# Fitting a nanobody to a Streptomyces M50 family metallopeptidase

The surface this nanobody covers on its target, an M50 family metallopeptidase from Streptomyces, consists of helices and a neighbouring loop. The helices present a tryptophan, leucines and a glycine among charged side chains, while the loop carries acidic residues.

Target sequence: MSDLRRAAEHEAAHAICAHVLGVRVRAVEVRSNGSGRTYYSREAWGAPRQMAPTTAAGDLWEREFSILPYIDEACSDLRDFERNHGLGALWQAERTARQILTRHRADVLRLADRLEREHFVRFT

Starting nanobody sequence: EVQLVESGGGLVQPGRSLTLSCAASGFTFSNSLMGWYRQAPGKQRELVAAILGRATMYADSVKGRFTISRDNAKNSIYLQMNSLRPEDTALYYCAALPPKMDPLYWGQGTQVTVSS

This is the structural model for those sequences.
């Protein structure tokens, strides 16, 4: 499986989790080198209860939901999570994200399919 | 009771190496998020490295020089610190987030001093 597909699923998990929690996602981007980013509306940064599960969702998807081989790498989700929420809140955030990703697995895979094709998806 | 006991700190010259150890007890080790934080005088405590399962994360300032590892048989994590610099001088803390527990637990810290 490609670095592009792994990034697409990772970012799709962020985006779907945000959407379900009522955080507006403006766009999602992935690149063939395995990098990607989810762009949220400005009000996301005043919604830590919604953003903590959203931030945790990417690594959680790769670890527990993806059929792709899990790779051992330094991941910015943990750094971002520590910076914005503190690692002490990680399990609670993951508990919420897991419920969402379980119910919305097909949505994540559908968005990942689209991201793999288009590399950039805008939501308006 | 959760206990974290750090060891291995000391005074070393720039460019040298140290290995820190943290022995953990009182919780299910293999499912825990474990990590190393450090605090230099007058600065805020910062995350240096963390490990959860096979995933590792490093602060940018230590990436490529420091390695976190885990030994589940010994309920321990380690921090291999290579190419030490004076700015690595700090009190280093072991931290744990045991399964189903919300706040981080902290050890007492071990001092690392890098000086000529």
């Amino acid at each position: 499986m490609s670095d592009l597909r792994r990034a697409a699923e990772h970012e799709a998990a962020h985006a779907i989790c945000a959407h379900v929690l009522g955080v507006r996602v403006r766009a999602v981007e992935v690149r063939s080198n395995g990098s990607g980013r989810t762009y949220y509306s400005r009000e996301a940064w005043g919604a830590p209860r919604q953003m903590a599960p959203t931030t945790a969702a990417g690594d959680l998807w790769e670890r527990e939901f993806s059929i792709l081989p899990y790779i051992d790498e330094a991941c910015s989700d943990l750094r971002d999570f520590e910076r914005n929420h503190g690692l002490g809140a990680l399990w609670q955030a993951e508990r919420t994200a897991r419920q969402i990703l379980t119910r919305h697995r097909a949505d994540v895979l559908r968005l990942a399919d689209r991201l793999e094709r288009e590399h950039f998806v805008r939501f308006t | 009771e959760v206990q974290l006991v750090e060891s291995g700190g000391g005074l070393v010259q720039p460019g040298r190496s140290l290995t820190l150890s943290c022995a953990a007890s009182g919780f299910t080790f293999s499912n825990s998020l474990m990590g190393w934080y450090r605090q230099a005088p007058g600065k805020q405590r910062e995350l240096v490295a963390a490990i959860l399962g096979r995933a590792t994360m490093y602060a940018d300032s230590v990436k490529g020089r420091f390695t976190i590892s885990r030994d589940n048989a010994k309920n321990s994590i380690y921090l291999q610190m290579n190419s030490l610099r004076p700015e690595d001088t700090a009190l280093y803390y072991c931290a744990a987030l045991p399964p189903k527990m919300d706040p981080l637990y902290w050890g007492q810290g071990t001092q690392v001093t890098v000086s000529s």

No experiment stands behind the structures or binding outcomes described here; all are computed predictions. Residues are numbered sequentially along each chain, without an antibody numbering scheme, and CDR1, CDR2 and CDR3 are the binder's variable loops. Each round alters the baseline, meaning the best design so far, and is judged against it.

## Round 1: Ala59Glu

Q: Binder Ala59, in CDR2, has no steady contact with the target. Does the Ala59Glu variant lose or gain predicted affinity relative to the starting design?

A: It gains predicted affinity and becomes the baseline. Glu59 makes no lasting contact either, so the contacts do not explain the improvement.

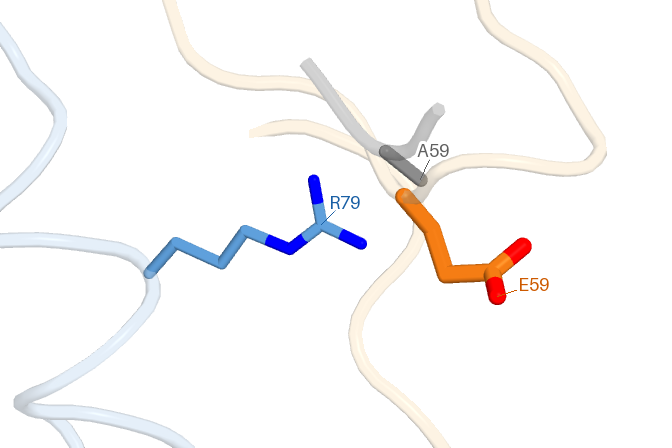
Ala59Glu is shown with the old side chain in gray, the new one in orange and target Arg79 in blue. Dashes in these pictures mark polar contacts in a single prediction; the text goes by what most predictions agree on, which may be fewer bonds.

## Round 2: Leu97Val

Q: In CDR3, binder Leu97 rests against target Gly88 and Trp91, and its backbone hydrogen-bonds to Trp91. Is predicted binding lower or higher after Leu97Val?

A: Lower, so Leu97 stays. Valine keeps the interactions with Trp91 but trades Gly88 for target Leu87. Binder Asp102 also loses a salt bridge to target Arg95, and binder Leu104 leaves Gly88. The shorter, beta-branched valine probably fills this space less well, shifting the rest of CDR3.

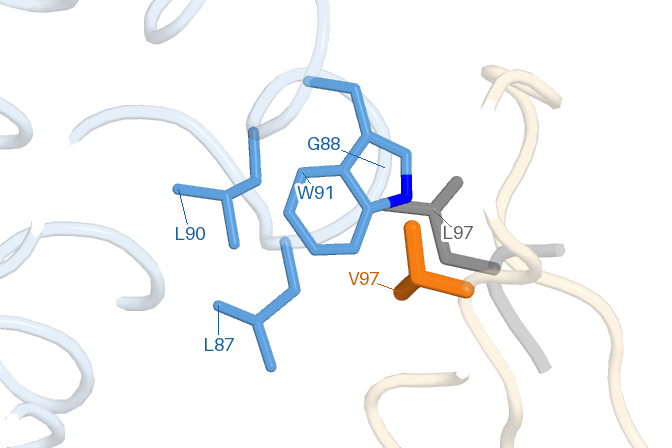
Leu97Val is shown with target Leu87, Gly88, Leu90 and Trp91.

## Round 3: Leu97Gln

Q: Leu97Gln replaces the same binder leucine, lying against target Gly88 and Trp91, with an amide side chain. Is the variant predicted to be a poorer binder than the baseline?

A: Yes, a far poorer one, and it is set aside. The complex cannot be modelled reliably, so no new contacts can be described. A plausible reason is the cost of burying a polar group on a largely nonpolar patch.

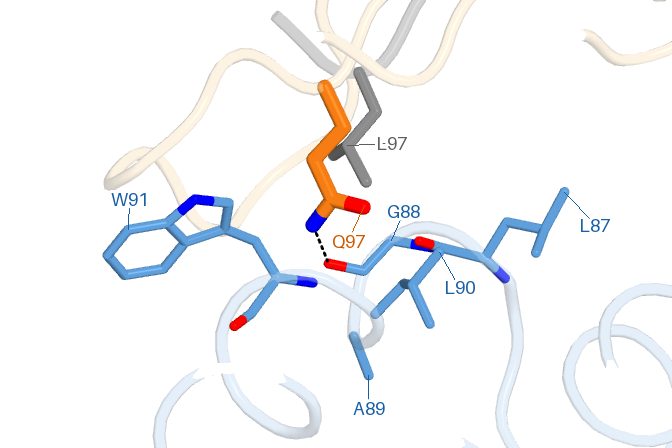
Leu97Gln is shown beside the target stretch from Leu87 to Trp91.

## Round 4: Thr56Ser and Pro103Thr

Q: Binder Thr56 in CDR2 only grazes target Cys75, and binder Pro103 in CDR3 only grazes target Gly88. With Thr56Ser and Pro103Thr together, is affinity expected to fall or rise?

A: It is expected to rise, and both changes enter the baseline. Each new residue brushes the same partner as before. The contacts offer no explanation, and neither change can be credited alone.

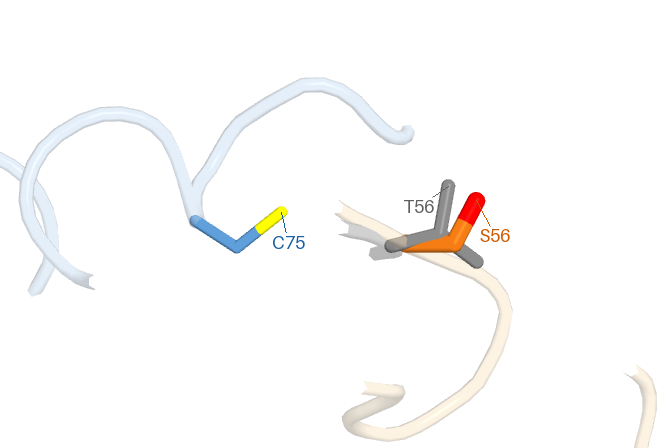
Thr56Ser is shown with target Cys75.

## Round 5: Arg54Asp and Leu97Phe

Q: Binder Arg54 in CDR2 lightly touches target Asp72, while binder Leu97 sits on target Gly88 and Trp91. Is computed binding lower or higher after Arg54Asp and Leu97Phe?

A: Much lower, and neither change is kept. No trustworthy bound arrangement emerges. Aspartate may be repelled by the acidic target loop, and phenylalanine may be too bulky for the leucine's space, but this round cannot separate the two effects.

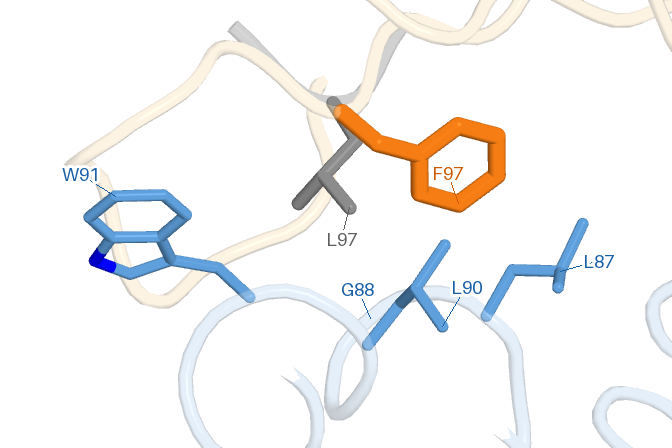
Leu97Phe is shown with target Leu87, Gly88, Leu90 and Trp91.

## Round 6: Met101Leu

Q: Binder Met101, in CDR3, makes only glancing contact with target Trp91. Is the Met101Leu variant a poorer predicted binder than the baseline?

A: No, it is predicted to be about equivalent, and the baseline keeps Met101. Leucine also just skims Trp91, suggesting that neither side chain contributes much here.

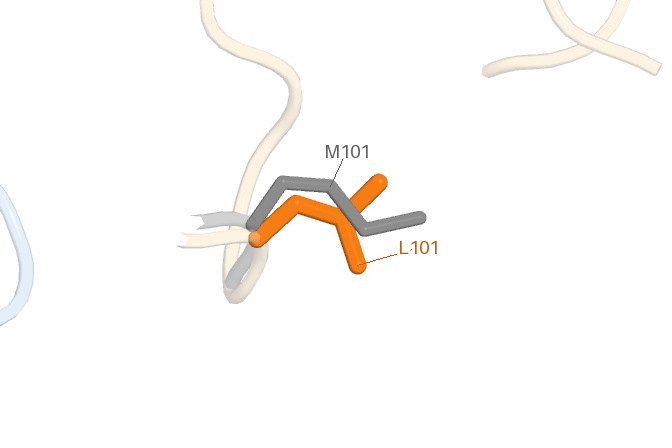
Met101Leu is shown with no target residue close enough to draw.

## Round 7: Ser56Tyr

Q: Binder Ser56, in CDR2, scarcely reaches target Cys75. Does the Ser56Tyr variant lose or gain modelled affinity relative to the baseline?

A: It gains modelled affinity, and Tyr56 is carried forward. The tyrosine lies along target Asp72, Glu73 and Ala74, and its backbone hydrogen-bonds to the backbones of target Glu73 and Cys75. Nearby, binder Leu52 gains a backbone hydrogen bond to target Tyr70, and binder Arg54 settles against target Ile71 and Asp72, although binder Ala55 leaves Asp72. The broad aromatic ring probably holds the two loops where their backbones can pair.

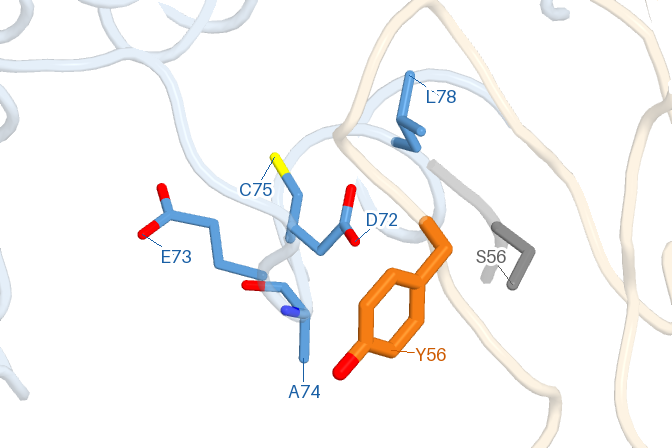
Ser56Tyr is shown with target Asp72, Glu73, Ala74, Cys75 and Leu78.

## Round 8: Tyr56Ala and Leu97Gln

Q: Binder Tyr56 engages the target loop from Asp72 to Cys75, and binder Leu97 now contacts target Gly88, Leu90 and Trp91. Is predicted binding lower or higher after Tyr56Ala and Leu97Gln?

A: Far lower, so the baseline stands. Ala56 merely brushes target Asp72 and Glu73, and binder Leu52 and Arg54 lose hydrogen bonds to target Tyr70. Gln97 touches Gly88 and Trp91 and hydrogen-bonds to their backbones, but misses Leu90. Both changes may contribute, though Leu97Gln alone is already very damaging in round 3.

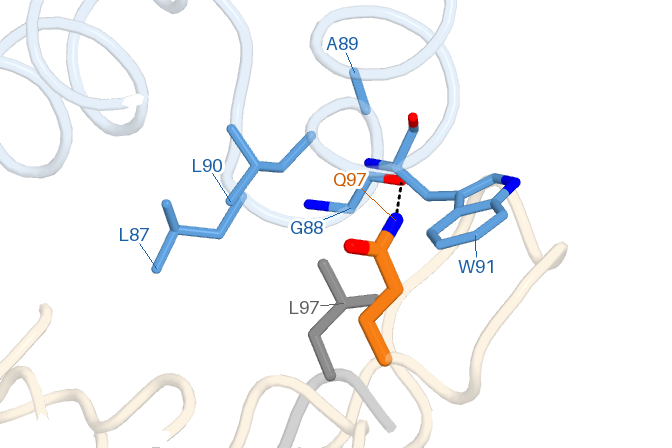
Leu97Gln is shown with target Leu87, Gly88, Ala89, Leu90 and Trp91.

## Round 9: Leu104Ile

Q: Binder Leu104, in CDR3, leans on target Leu87 and Gly88. Is the Leu104Ile variant expected to bind more poorly than the baseline?

A: Yes, far more poorly, and Leu104 stays. Isoleucine touches the same residues, but in CDR2, binder Leu52 loses target Arg63 and Tyr70, and binder Arg54 loses target Ile71. Branching closer to the backbone might tilt the binder, though the local contacts do not explain so large a drop.

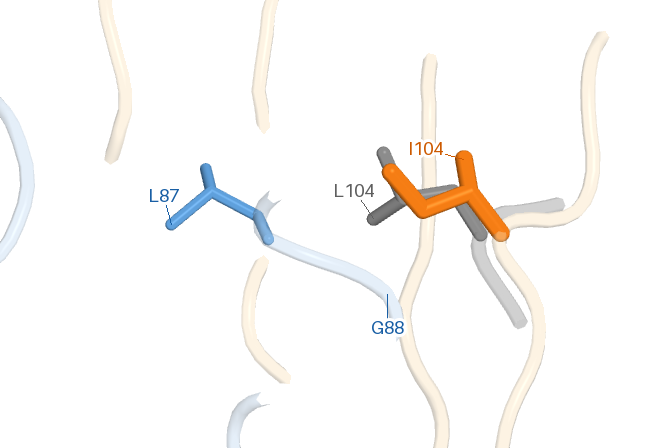
Leu104Ile is shown with target Leu87 and Gly88.

## Round 10: Tyr56Ile

Q: Binder Tyr56 covers target Asp72 to Ala74 and pairs with the backbone of that loop. Does Tyr56Ile bring a loss or a gain in predicted affinity?

A: A loss, so Tyr56 remains. Isoleucine only grazes target Asp72 and Cys75, and the backbone pairing disappears, as do hydrogen bonds from binder Leu52 and Arg54 to target Tyr70. Hydrophobic character alone seems unable to replace the reach and flat face of the ring.

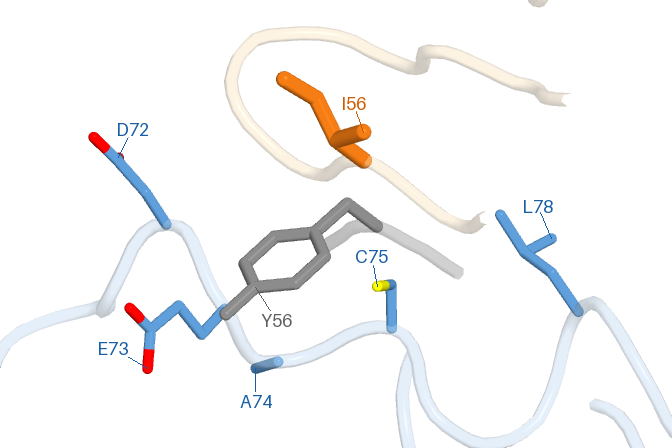
Tyr56Ile is shown with target Asp72 to Cys75 and Leu78.

## Round 11: Ala55Tyr

Q: Binder Ala55, in CDR2, sits against target Cys75. Is modelled binding lower or higher after Ala55Tyr?

A: Lower, and the change is dropped. Tyr55 keeps Cys75 and reaches target Arg63 and Tyr70. However, binder Leu52 and Arg54 lose hydrogen bonds to Tyr70, and Arg54 comes away from target Ile71. The large ring appears to make its contacts at its neighbours' expense.

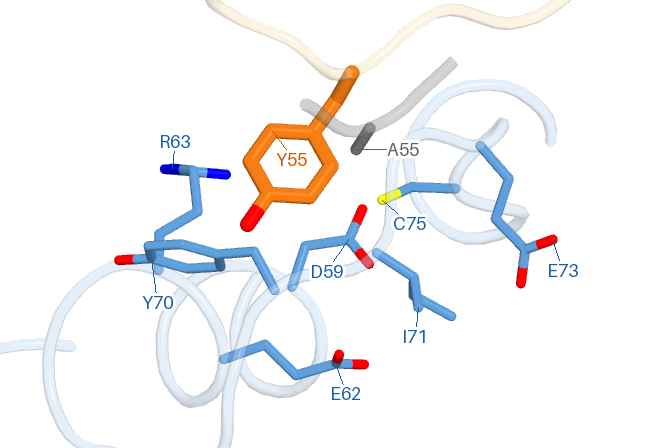
Ala55Tyr is shown among target residues including Arg63, Tyr70, Ile71 and Cys75.

## Round 12: Ala55Ser and Tyr56Leu

Q: Binder Ala55 meets target Cys75, and binder Tyr56 runs along target Asp72 to Cys75. Do Ala55Ser and Tyr56Leu together make a poorer predicted binder?

A: Yes, and neither is adopted. Ser55 has only faint contact with target Asp59, Tyr70 and Leu78, and Leu56 with target Glu73 and Ser76. The backbone hydrogen bonds of position 56 vanish, along with that between binder Arg54 and Glu73. Losing the ring is a likely cause, as in round 10, but the serine's share is unknown.

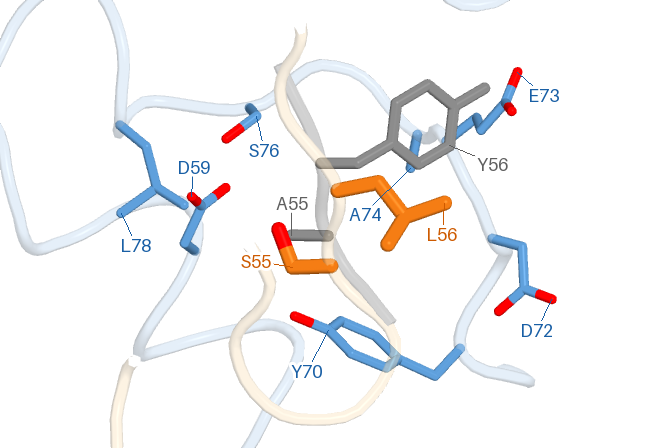
Ala55Ser and Tyr56Leu are shown with target residues including Asp59, Tyr70, Glu73, Ser76 and Leu78.

## Round 13: Pro98Asn

Q: The backbone of binder Pro98, in CDR3, hydrogen-bonds to target Trp91. Does the Pro98Asn variant lose or gain computed affinity?

A: It loses a great deal, so Pro98 is retained. Asn98 has no steady partner on the target. Binder Pro99 now meets Trp91 while binder Leu33 and Leu52 lose it, and binder Thr103 pairs with the backbone of target Gly88. Proline's rigid ring probably holds CDR3 in a shape that lets the other loops close around the tryptophan.

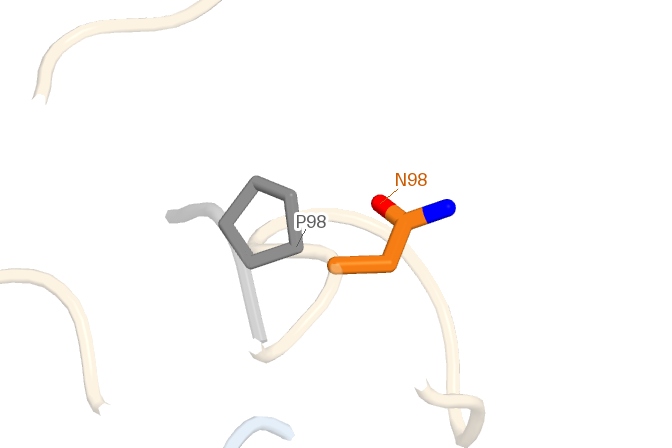
Pro98Asn is shown with the old binder laid onto the new pose and no target residue near enough to draw.

## Round 14: Arg54Ile

Q: Binder Arg54 now lies along target Tyr70, Ile71 and Asp72, forms a salt bridge with Asp72, and hydrogen-bonds to target Tyr70 and Glu73. Is predicted binding lower or higher after Arg54Ile?

A: Lower, and Arg54 stays. Isoleucine hardly reaches Tyr70 and Asp72, and binder Tyr56 shifts a backbone hydrogen bond from Glu73 to Asp72. This acidic loop likely suits arginine's length, positive charge and side-chain hydrogen-bond donors, all of which isoleucine lacks.

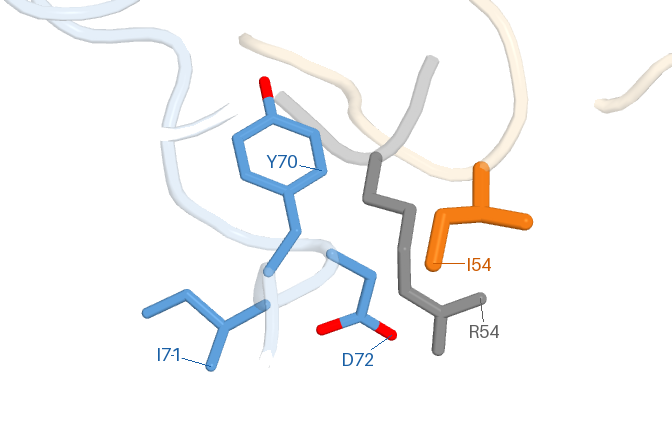
Arg54Ile is shown with target Tyr70, Ile71 and Asp72.

## Round 15: Leu33Val

Q: Binder Leu33, in CDR1, spans target Leu87 and Trp91. Is the Leu33Val variant predicted to be a poorer binder than the baseline?

A: Yes, so the leucine is kept. Valine holds Trp91 but loses Leu87. Binder Leu97 also parts from target Leu90, and binder Leu52 from target Arg63 and Tyr70. Valine is presumably too short to bridge the nonpolar patch.

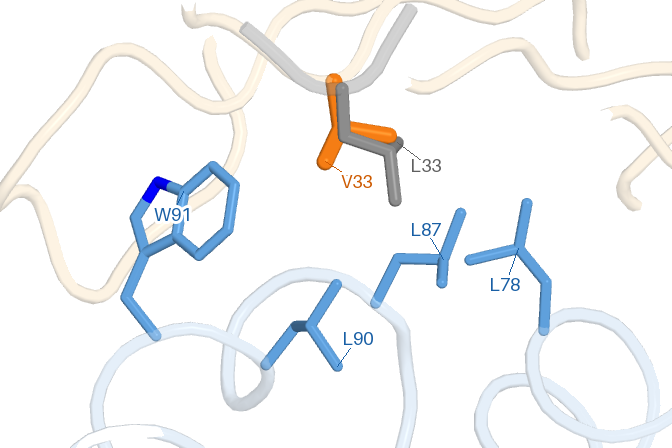
Leu33Val is shown with target Leu78, Leu87, Leu90 and Trp91.

## Round 16: Leu52Lys

Q: Binder Leu52, in CDR2, contacts target Arg63 and Trp91, and its backbone hydrogen-bonds to target Tyr70. Is the Leu52Lys variant expected to lose or gain affinity?

A: It is expected to lose affinity and is not kept. Lysine forms salt bridges with target Asp59 and Glu94 and touches target Leu78 and Trp91, but sits near the positive Arg63 and lacks the bond to Tyr70. Binder Arg54 also loses target Ile71 and Glu73. Repulsion and the cost of stripping water from a charge may outweigh the new salt bridges.

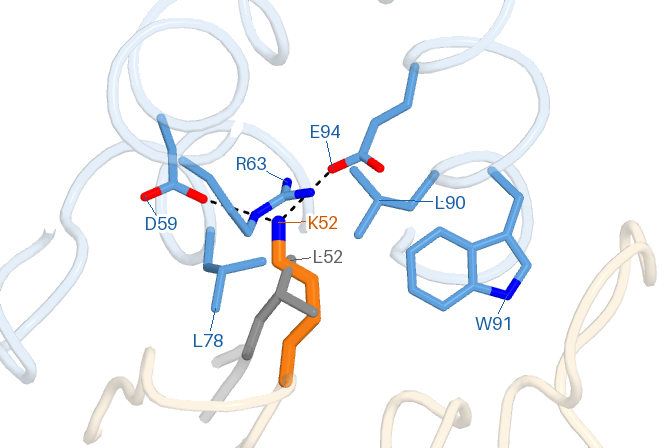
Leu52Lys is shown with target Asp59, Arg63, Leu78, Leu90, Trp91 and Glu94.

## Round 17: Asn31Tyr

Q: Binder Asn31, in CDR1, has marginal contact with target Trp91. Is computed binding lower or higher after Asn31Tyr?

A: Neither; it is essentially the same, and the baseline is unchanged. Tyr31 also only brushes Trp91, so the added ring apparently finds little surface to cover.

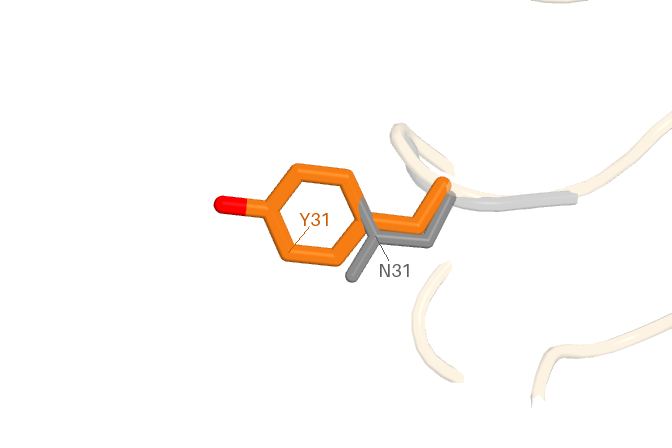
Asn31Tyr is shown with no target residue close enough to include.

## The best design and what the target wants

The best design is the baseline set in round 7, which is predicted to bind far better than the start and has a confidently modelled interface. It carries Ala59Glu, Pro103Thr and Thr56Tyr, the last by way of serine.

Final nanobody sequence: EVQLVESGGGLVQPGRSLTLSCAASGFTFSNSLMGWYRQAPGKQRELVAAILGRAYMYEDSVKGRFTISRDNAKNSIYLQMNSLRPEDTALYYCAALPPKMDTLYWGQGTQVTVSS

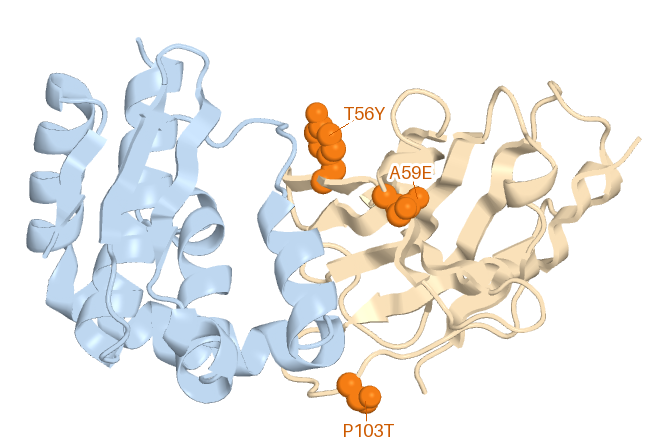
The whole final complex is shown with the target in pale blue, the binder in pale orange and the side chains that differ from the start as orange spheres.

On the target's helical patch of Leu87, Gly88, Leu90 and Trp91, the predictions favor leucines at binder positions 33, 52, 97 and 104, supported by proline at 98. Shape seems to matter alongside hydrophobicity, since valine at 33 or 97 and isoleucine at 104 all lower predicted binding.

Along the target loop from Tyr70 to Cys75, they favor a long, positive arginine at binder position 54, a small alanine at 55 and an aromatic tyrosine at 56, a combination that pairs the backbones of the two chains.

Elsewhere, binder Tyr37 and Leu47 meet target Glu82, binder Met57 rests on target Leu78 and Arg79, and binder Asp60 forms a salt bridge with Arg79, although no round tests these positions. Binder Glu59 and Thr103 arrive in improved designs without an evident contact role, and positions 31 and 101 tolerate the changes tried.

The predictions argue against glutamine at binder position 97, lysine at 52, a more flexible residue at 98, a bulky ring at 55, and aliphatic replacements at 54 or 56. More generally, they disfavor new contacts that come at the cost of the fit around target Trp91 or the hydrogen bonds to the target loop.